The target is a CNA-B domain-containing protein from Bacilli.

Target sequence: MNIPENANIKAQSKNGYEQISYKWKENGETIEARWHTRTLGAPEGQGNTFVVEKTIPGTADGQRCSQQILVGEDKWVSKNDWQKAITDRKNGVSTPEQDKMLTDGHWKE

Starting nanobody, numbered sequentially along the chain: QVQLVESGGGLVQAGGSLRLSCAASGRTFSIIFMGWFRQAPGKEREFVAAIRRSDGSTYYADSVKGRFTISRDNAKNTVYLQMNSLKPEDTAVYYCAALANPSGGSRELPRYYWGQGTQVTVSS

Computed backbone of the complex, before any changes:
Amino acid sequence: MNIPENANIKAQSKNGYEQISYKWKENGETIEARWHTRTLGAPEGQGNTFVVEKTIPGTADGQRCSQQILVGEDKWVSKNDWQKAITDRKNGVSTPEQDKMLTDGHWKE
Amino acid sequence: QVQLVESGGGLVQAGGSLRLSCAASGRTFSIIFMGWFRQAPGKEREFVAAIRRSDGSTYYADSVKGRFTISRDNAKNTVYLQMNSLKPEDTAVYYCAALANPSGGSRELPRYYWGQGTQVTVSS
């Protein structure tokens, strides 16, 4: 995956970490690559990572807008499943599949 | 694939100025942004400024707007950070950074490359 030269850039200081967002459109979908420093509650040693999200717009046929997280070569999971995995890990009840999804979706910088 | 070398750090009194340089070598055509981050002791590395390679657009952290200016010399693959009106809170190790697209097609994500850092110390 390439970030296009015209990608929109936004830098934010968040509570306890830094984030830089690179956002562009691709085939009518919005892609956002977020670089960030280790967030609170992330595994020690994770370091700085990219998380890549796409937003798929709704259609006139009644398909709702949806968001997905990149977890492999052309492998996407729903943002809902991603967020549930984050919550389950924080509560100590994540499954091995959820743990793998979270590892795979935090791309080394 | 990309190597970055910073220079220009040092000790300066508050209100003073300093100019940092960063020269890029290697696969420099793959660079899409160059910029500067800084890290004070006990803090996370924070964004300072960036310049887009394609059109020279600049981006600044709010804490440095109006005081710092990023610029480039594309013929030398070099970026500069002019730091004016320096404050003690600007004391940090300053890192040059380059965001580069992968050479290996769609299987890889963009990568950050970092210099070794240069110390800037602002005394009161």

All structures and binding outcomes here came from computational prediction, and none was measured.

## Design 1: Phe33Trp, Arg52His and Pro102Thr

Together, Phe33Trp, Arg52His and Pro102Thr were predicted to weaken binding greatly. In the starting design, our first baseline, Phe33 in CDR1 lay against the target's Ile9 and Tyr22. Arg52 in CDR2 hydrogen-bonded to the target backbone, while Pro102 in CDR3 only grazed Met1 and Asn2. The variant had no reliable binding pose, and the blame could not be assigned to one mutation.

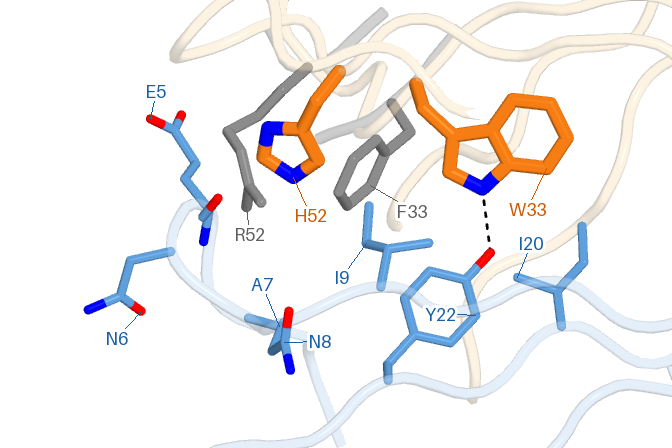
Arg52His and Phe33Trp near target Glu5 to Ile9 and Tyr22, with old side chains in gray, new ones in orange and target residues in blue. Only one of the repeated predictions is pictured each time, with dashes for its possible hydrogen bonds; the text follows the consensus of the predictions, so the two can differ.

## Design 2: Tyr112Trp

With Tyr112Trp in CDR3, predicted binding was sharply reduced. The tyrosine had hydrogen-bonded to the target's Tyr22 and rested against Trp35 and Phe50. Tryptophan is bulkier and lacks the hydroxyl, so it may have been unable to fit this aromatic cluster and keep the bond. No convincing complex emerged.

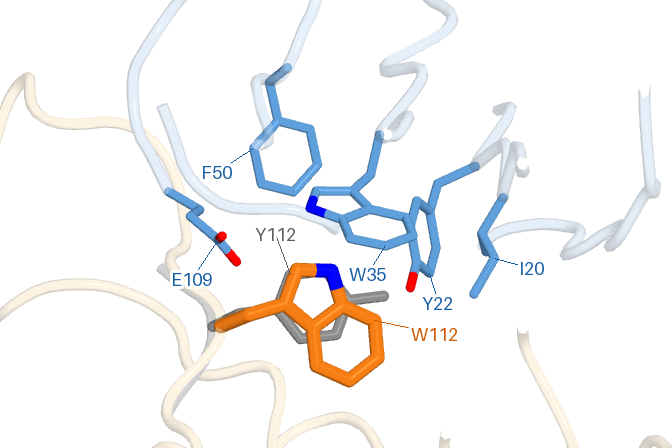
Tyr112Trp with target Tyr22, Trp35 and Phe50.

## Design 3: Ser54Arg, Asn101Asp and Leu109Phe

Combining Ser54Arg, Asn101Asp and Leu109Phe was predicted to weaken binding severely. Ser54 in CDR2 had touched the target's Glu5. In CDR3, Asn101 had hydrogen-bonded to the backbone of target Ile3, and Leu109 had contacted Met1 and Trp107. Aspartate lacks asparagine's donor group, a possible cause, though three mutations and an uncertain pose left the question open.

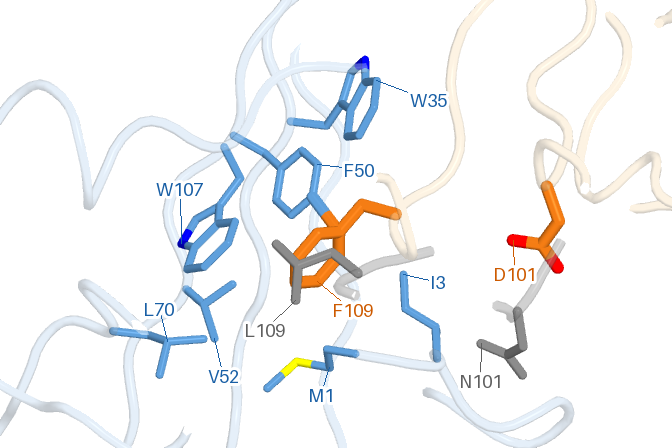
Leu109Phe and Asn101Asp with target Met1, Ile3, Val52, Leu70 and Trp107.

## Design 4: Arg52His

On its own, Arg52His reduced predicted binding. Arginine had hydrogen-bonded to the backbone of target Glu5 and Ala7 and leaned on Asn6. Histidine engaged only Glu5, probably because it is shorter and has fewer donors. The loss was milder than in design 1, suggesting that the other mutations there had added to the damage.

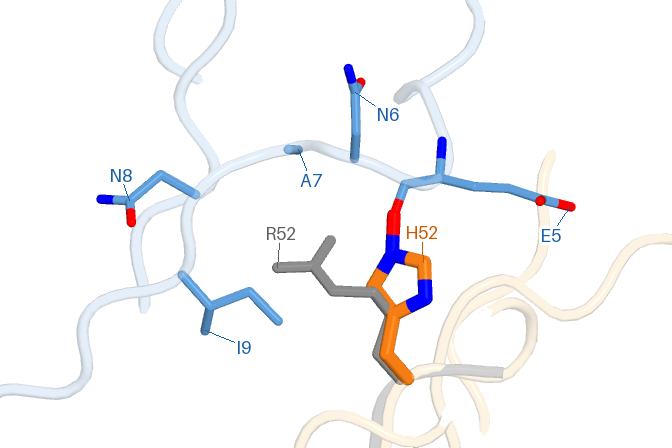
Arg52His beside target Glu5, Asn6 and Ala7.

## Design 5: Ser54Ala, Leu109Tyr and Arg111Tyr

Predicted binding fell with Ser54Ala, Leu109Tyr and Arg111Tyr. Ala54 still touched the target's Glu5, and Tyr111 still touched its Glu109, though without arginine's complementary charge. The binder's Tyr109 kept target Trp107 and hydrogen-bonded to the Lys108 backbone, but let go of Met1. Either loss might have mattered, and extra contacts elsewhere with target Ile3 and Glu5 did not compensate.

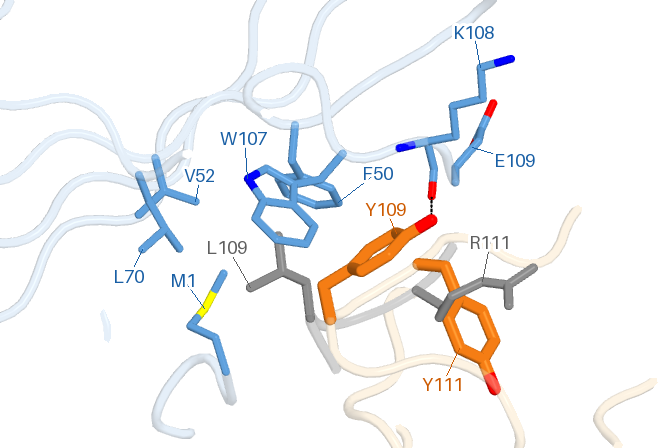
Leu109Tyr and Arg111Tyr with target Met1, Trp107, Lys108 and Glu109.

## Design 6: Leu109Asp

Leu109Asp was predicted to weaken binding drastically, leaving no dependable pose. Leucine had sat against the target's Met1 and Trp107. A short, charged side chain would lose that hydrophobic contact and be costly to bury, which probably explains the result.

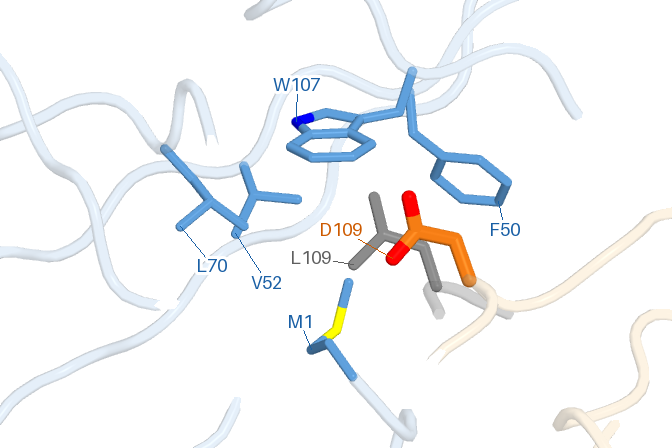
Leu109Asp among target Met1, Phe50, Val52, Leu70 and Trp107.

## Design 7: Asn101Arg, Leu109Pro and Pro110Val

The CDR3 mutations Asn101Arg, Leu109Pro and Pro110Val left predicted binding much reduced. All three original residues had touched the target's N-terminus, Met1 to Ile3. Moving a proline could have reshaped the loop, and arginine may have overreached the asparagine's hydrogen bond. The pose was too uncertain to separate these possibilities.

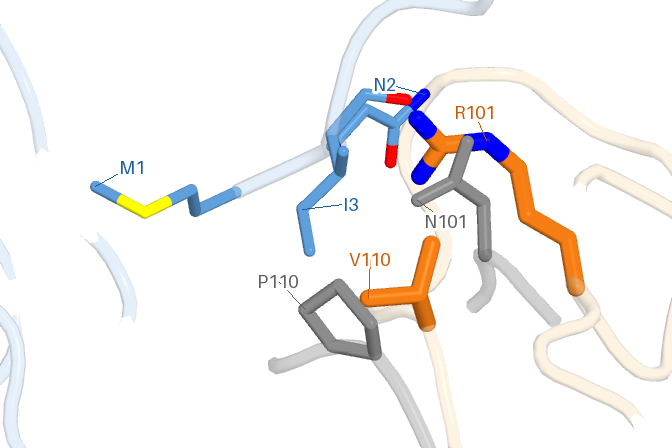
Asn101Arg and Pro110Val near target Met1, Asn2 and Ile3, with the variant laid onto the earlier design's pose.

## Design 8: Arg52Ile

Arg52Ile was predicted to weaken binding. Isoleucine could not make arginine's hydrogen bonds to target Glu5 and Ala7. It settled against Ile9, which the binder's Phe33 no longer touched, while the binder's Ser54 picked up a bond to the Glu5 backbone. As with histidine, the result suggested that this target loop suits a long side chain with several donors.

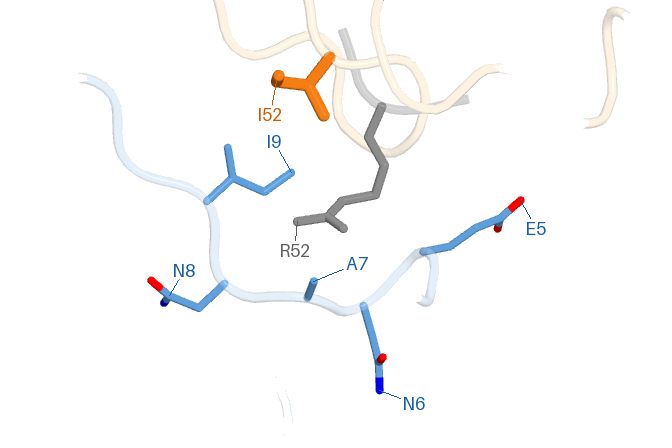
Arg52Ile beside target Glu5 to Ile9.

## Design 9: Asn101Leu

Asn101Leu brought a large drop in predicted binding. Asparagine had touched the target's Asn2 and bonded to the Ile3 backbone. Leucine is similar in size but nonpolar, so the lack of a credible pose pointed to the amide's hydrogen bonding as the missing ingredient.

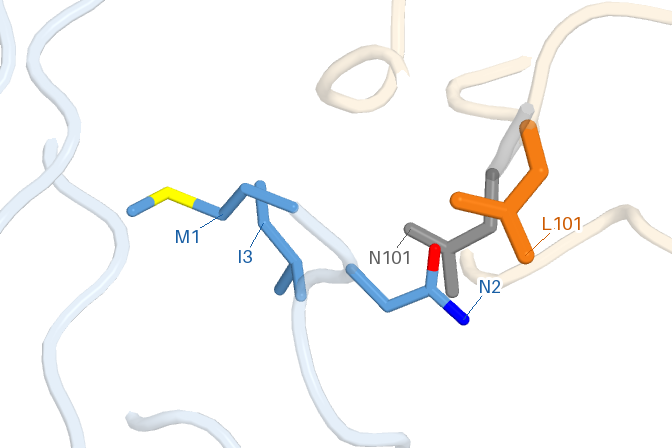
Asn101Leu near target Met1, Asn2 and Ile3, with the variant laid onto the earlier design's pose.

## Design 10: Asn101Tyr

Predicted binding was greatly reduced by Asn101Tyr, again without a trustworthy pose. Tyrosine can hydrogen-bond, but its hydroxyl sits at the far end of a rigid ring. The backbone of target Ile3 seemed to need a polar group at asparagine's shorter reach.

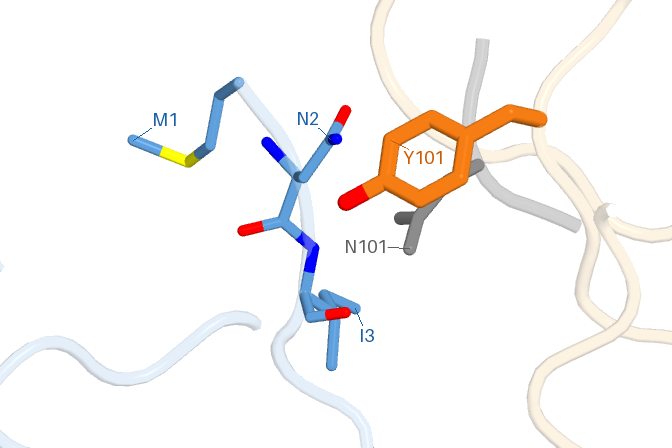
Asn101Tyr near target Met1, Asn2 and Ile3, with the variant laid onto the earlier design's pose.

## Design 11: Ile32Phe, Asn101Trp and Leu109Tyr

Ile32Phe, Asn101Trp and Leu109Tyr were predicted to weaken binding substantially. Ile32 in CDR1 had rested on the target's Ile3, so all three mutations added rings near the target's N-terminus and may have crowded it. No pose was reliable. Designs 9 and 10 made the loss of Asn101 a likely contributor.

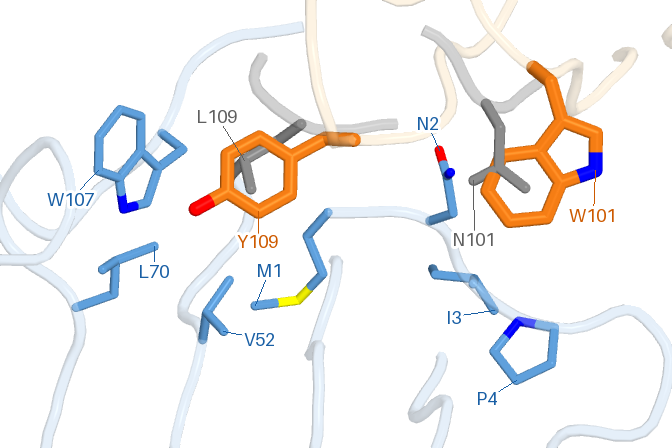
Leu109Tyr and Asn101Trp with target Met1 to Pro4, Leu70 and Trp107.

## Design 12: Pro110Ala

Pro110Ala in CDR3 was predicted to strengthen binding. Alanine kept proline's contact with target Ile3 and added a backbone-to-backbone hydrogen bond with Met1. Unlike proline, alanine has a backbone NH and allows more flexibility, either of which may have helped the loop settle. The binder's Leu109 also reached target Phe50, and its Ile32 reached Glu5. This design became the baseline.

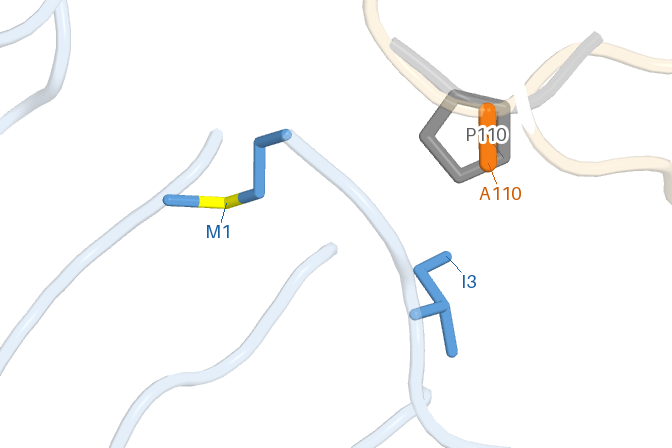
Pro110Ala beside target Met1 and Ile3.

## Design 13: Ile32Leu, Glu108Tyr and Leu109Phe

Predicted binding improved when Ile32Leu, Glu108Tyr and Leu109Phe were added. Leu32 kept the contacts with target Ile3 and Glu5. The binder's Glu108 had made a backbone bond with target Met1, whereas Tyr108 lay against target Lys108 and Glu109. Phe109 retained the target's Met1, Val52 and Trp107, gave up Phe50, and reached Ile3, Trp24, Ala33 and Leu70, apparently filling a hydrophobic pocket more completely.

Elsewhere, the binder's Arg52 and Tyr59 gained hydrogen bonds to target Asn8, and Ser54 gained one to the Glu5 backbone. Its Ala110 lost the Met1 bond, and its Arg107 left Glu73. Pocket filling was a plausible source of the gain, but no mutation was isolated, and Leu109Phe had fared poorly with different partners in design 3. All three were carried into the new baseline.

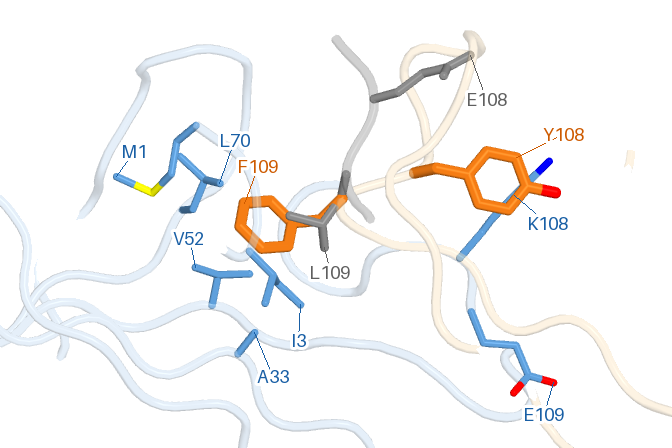
Leu109Phe and Glu108Tyr with target Met1, Ile3, Val52, Leu70, Lys108 and Glu109.

## Design 14: Tyr108Trp

Tyr108Trp reduced predicted binding. The larger ring left target Lys108 and Glu109 for Met1, Leu70, Gly72, Glu73 and Trp107, and the backbone bond to Met1 returned. Meanwhile, CDR2 lost its hydrogen bonds to target Asn8 and the one from Ser54 to Glu5. A broader local contact may have come at the cost of the fit elsewhere, and the baseline kept tyrosine.

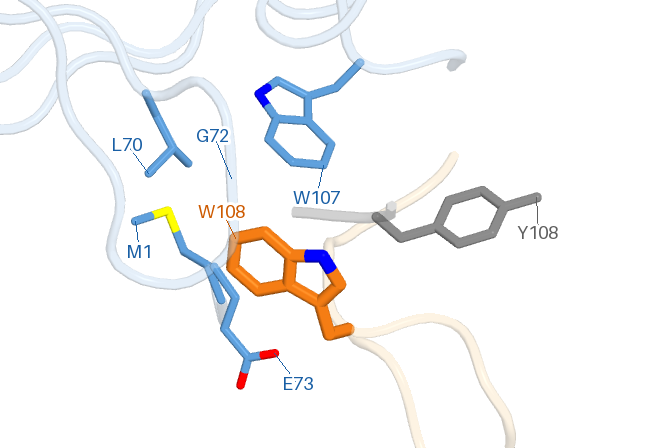
Tyr108Trp with target Met1, Leu70, Gly72, Glu73 and Trp107, with the old binder laid onto the new pose.

## Design 15: Tyr59Trp

In CDR2, Tyr59Trp was predicted to strengthen binding. Tyrosine had hydrogen-bonded to target Asn8 and touched Ile9. Tryptophan lay against both and bonded to the Ile9 backbone, so its broad ring and NH donor seemed well matched to this strand. Although the binder's Arg52 lost its bond to the Glu5 backbone, this design became the baseline.

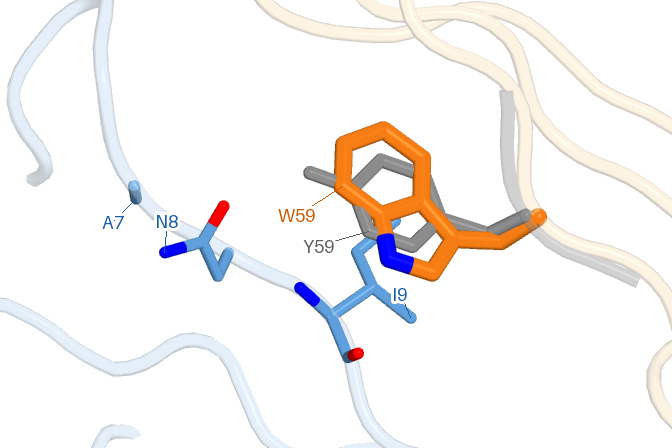
Tyr59Trp beside target Ala7, Asn8 and Ile9.

## Design 16: Arg107Tyr

Predicted binding dropped steeply with Arg107Tyr in CDR3. In the baseline, this arginine hydrogen-bonded to the backbone of target Thr103 and His106, and rested on Lys108 with a backbone-to-backbone bond. Tyrosine made no lasting contact, and the binder's Phe33, Ser54 and Trp59 also lost interactions. Arginine's long reach and multiple donors probably anchored the loop to the target's C-terminal stretch.

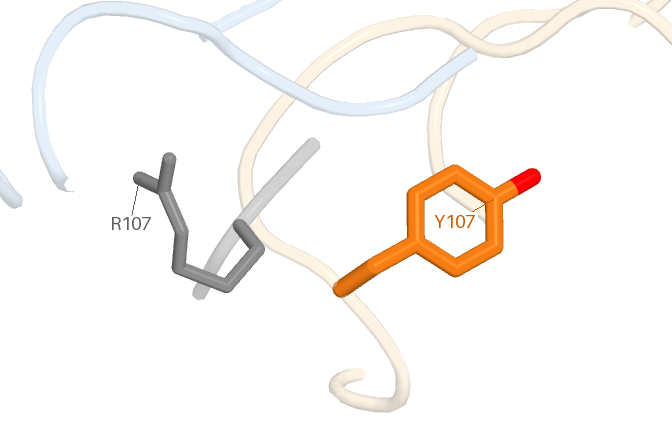
Arg107Tyr, with the old binder laid onto the new pose and no target residue close enough to be drawn.

## Design 17: Tyr112His

Tyr112His was predicted to weaken binding. Histidine preserved the hydrogen bond to target Tyr22 and the contacts with Trp35 and Phe50, and added bonds to Glu109. A close approach of like charges, between binder Glu46 and target Glu18, also disappeared. The contacts therefore did not explain the loss, though a smaller, more polar ring may suit the aromatic cluster less well.

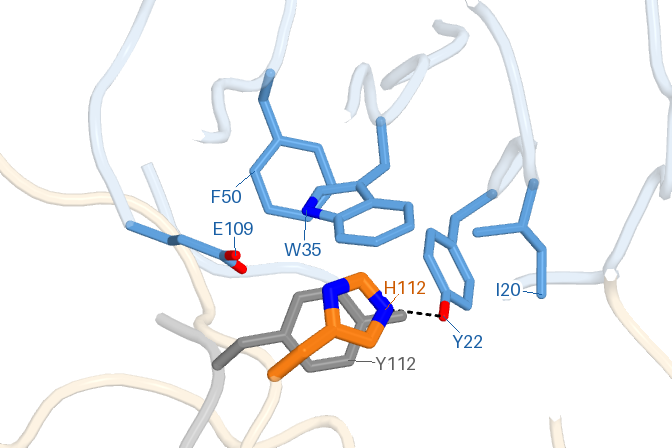
Tyr112His with target Tyr22, Trp35, Phe50 and Glu109.

## The final design and what the target wants

Design 15 was the best overall, carrying Ile32Leu, Tyr59Trp, Glu108Tyr, Leu109Phe and Pro110Ala. Its predicted binding was much improved over the start, and its interface was modelled with confidence.

Final sequence: QVQLVESGGGLVQAGGSLRLSCAASGRTFSILFMGWFRQAPGKEREFVAAIRRSDGSTWYADSVKGRFTISRDNAKNTVYLQMNSLKPEDTAVYYCAALANPSGGSRYFARYYWGQGTQVTVSS

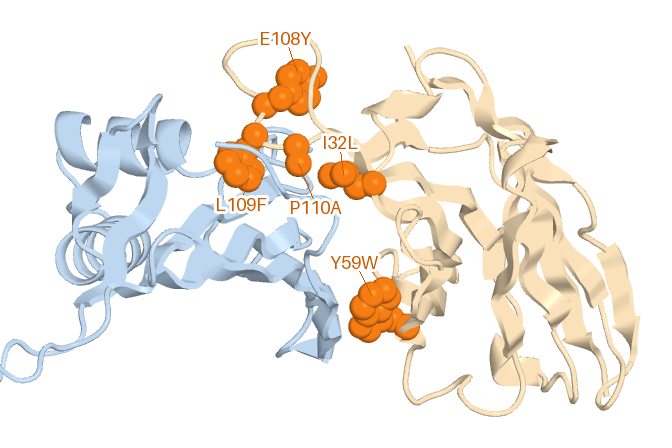
The final complex, with the target in pale blue, the binder in pale orange and side chains that differ from the start as orange spheres.

The predictions favored a binder that covers the target's hydrophobic surface with well-fitted rings. Binder position 109 needed a hydrophobic side chain for the pocket around target Met1, Val52, Leu70 and Trp107. Phenylalanine served in the best design, though it arrived together with Leu32 and Tyr108. Tyrosine was preferred at binder positions 108 and 112, tryptophan at 59, and alanine over proline at 110. The binder's Phe33, Phe37, Phe47, Leu99 and Trp114 covered more of this surface, including target Ile20, Tyr22, Trp35 and Phe50, but were never tested individually.

Around those rings, the predictions favored side chains that hydrogen-bond to exposed target backbone: the binder's Arg52 for the loop at Asn6 and Ala7, Asn101 for Ile3, and Arg107 for Thr103 and His106. They argued against replacing these anchors, putting aspartate at binder position 109, enlarging 108 or 112 to tryptophan, or shrinking 112 to histidine.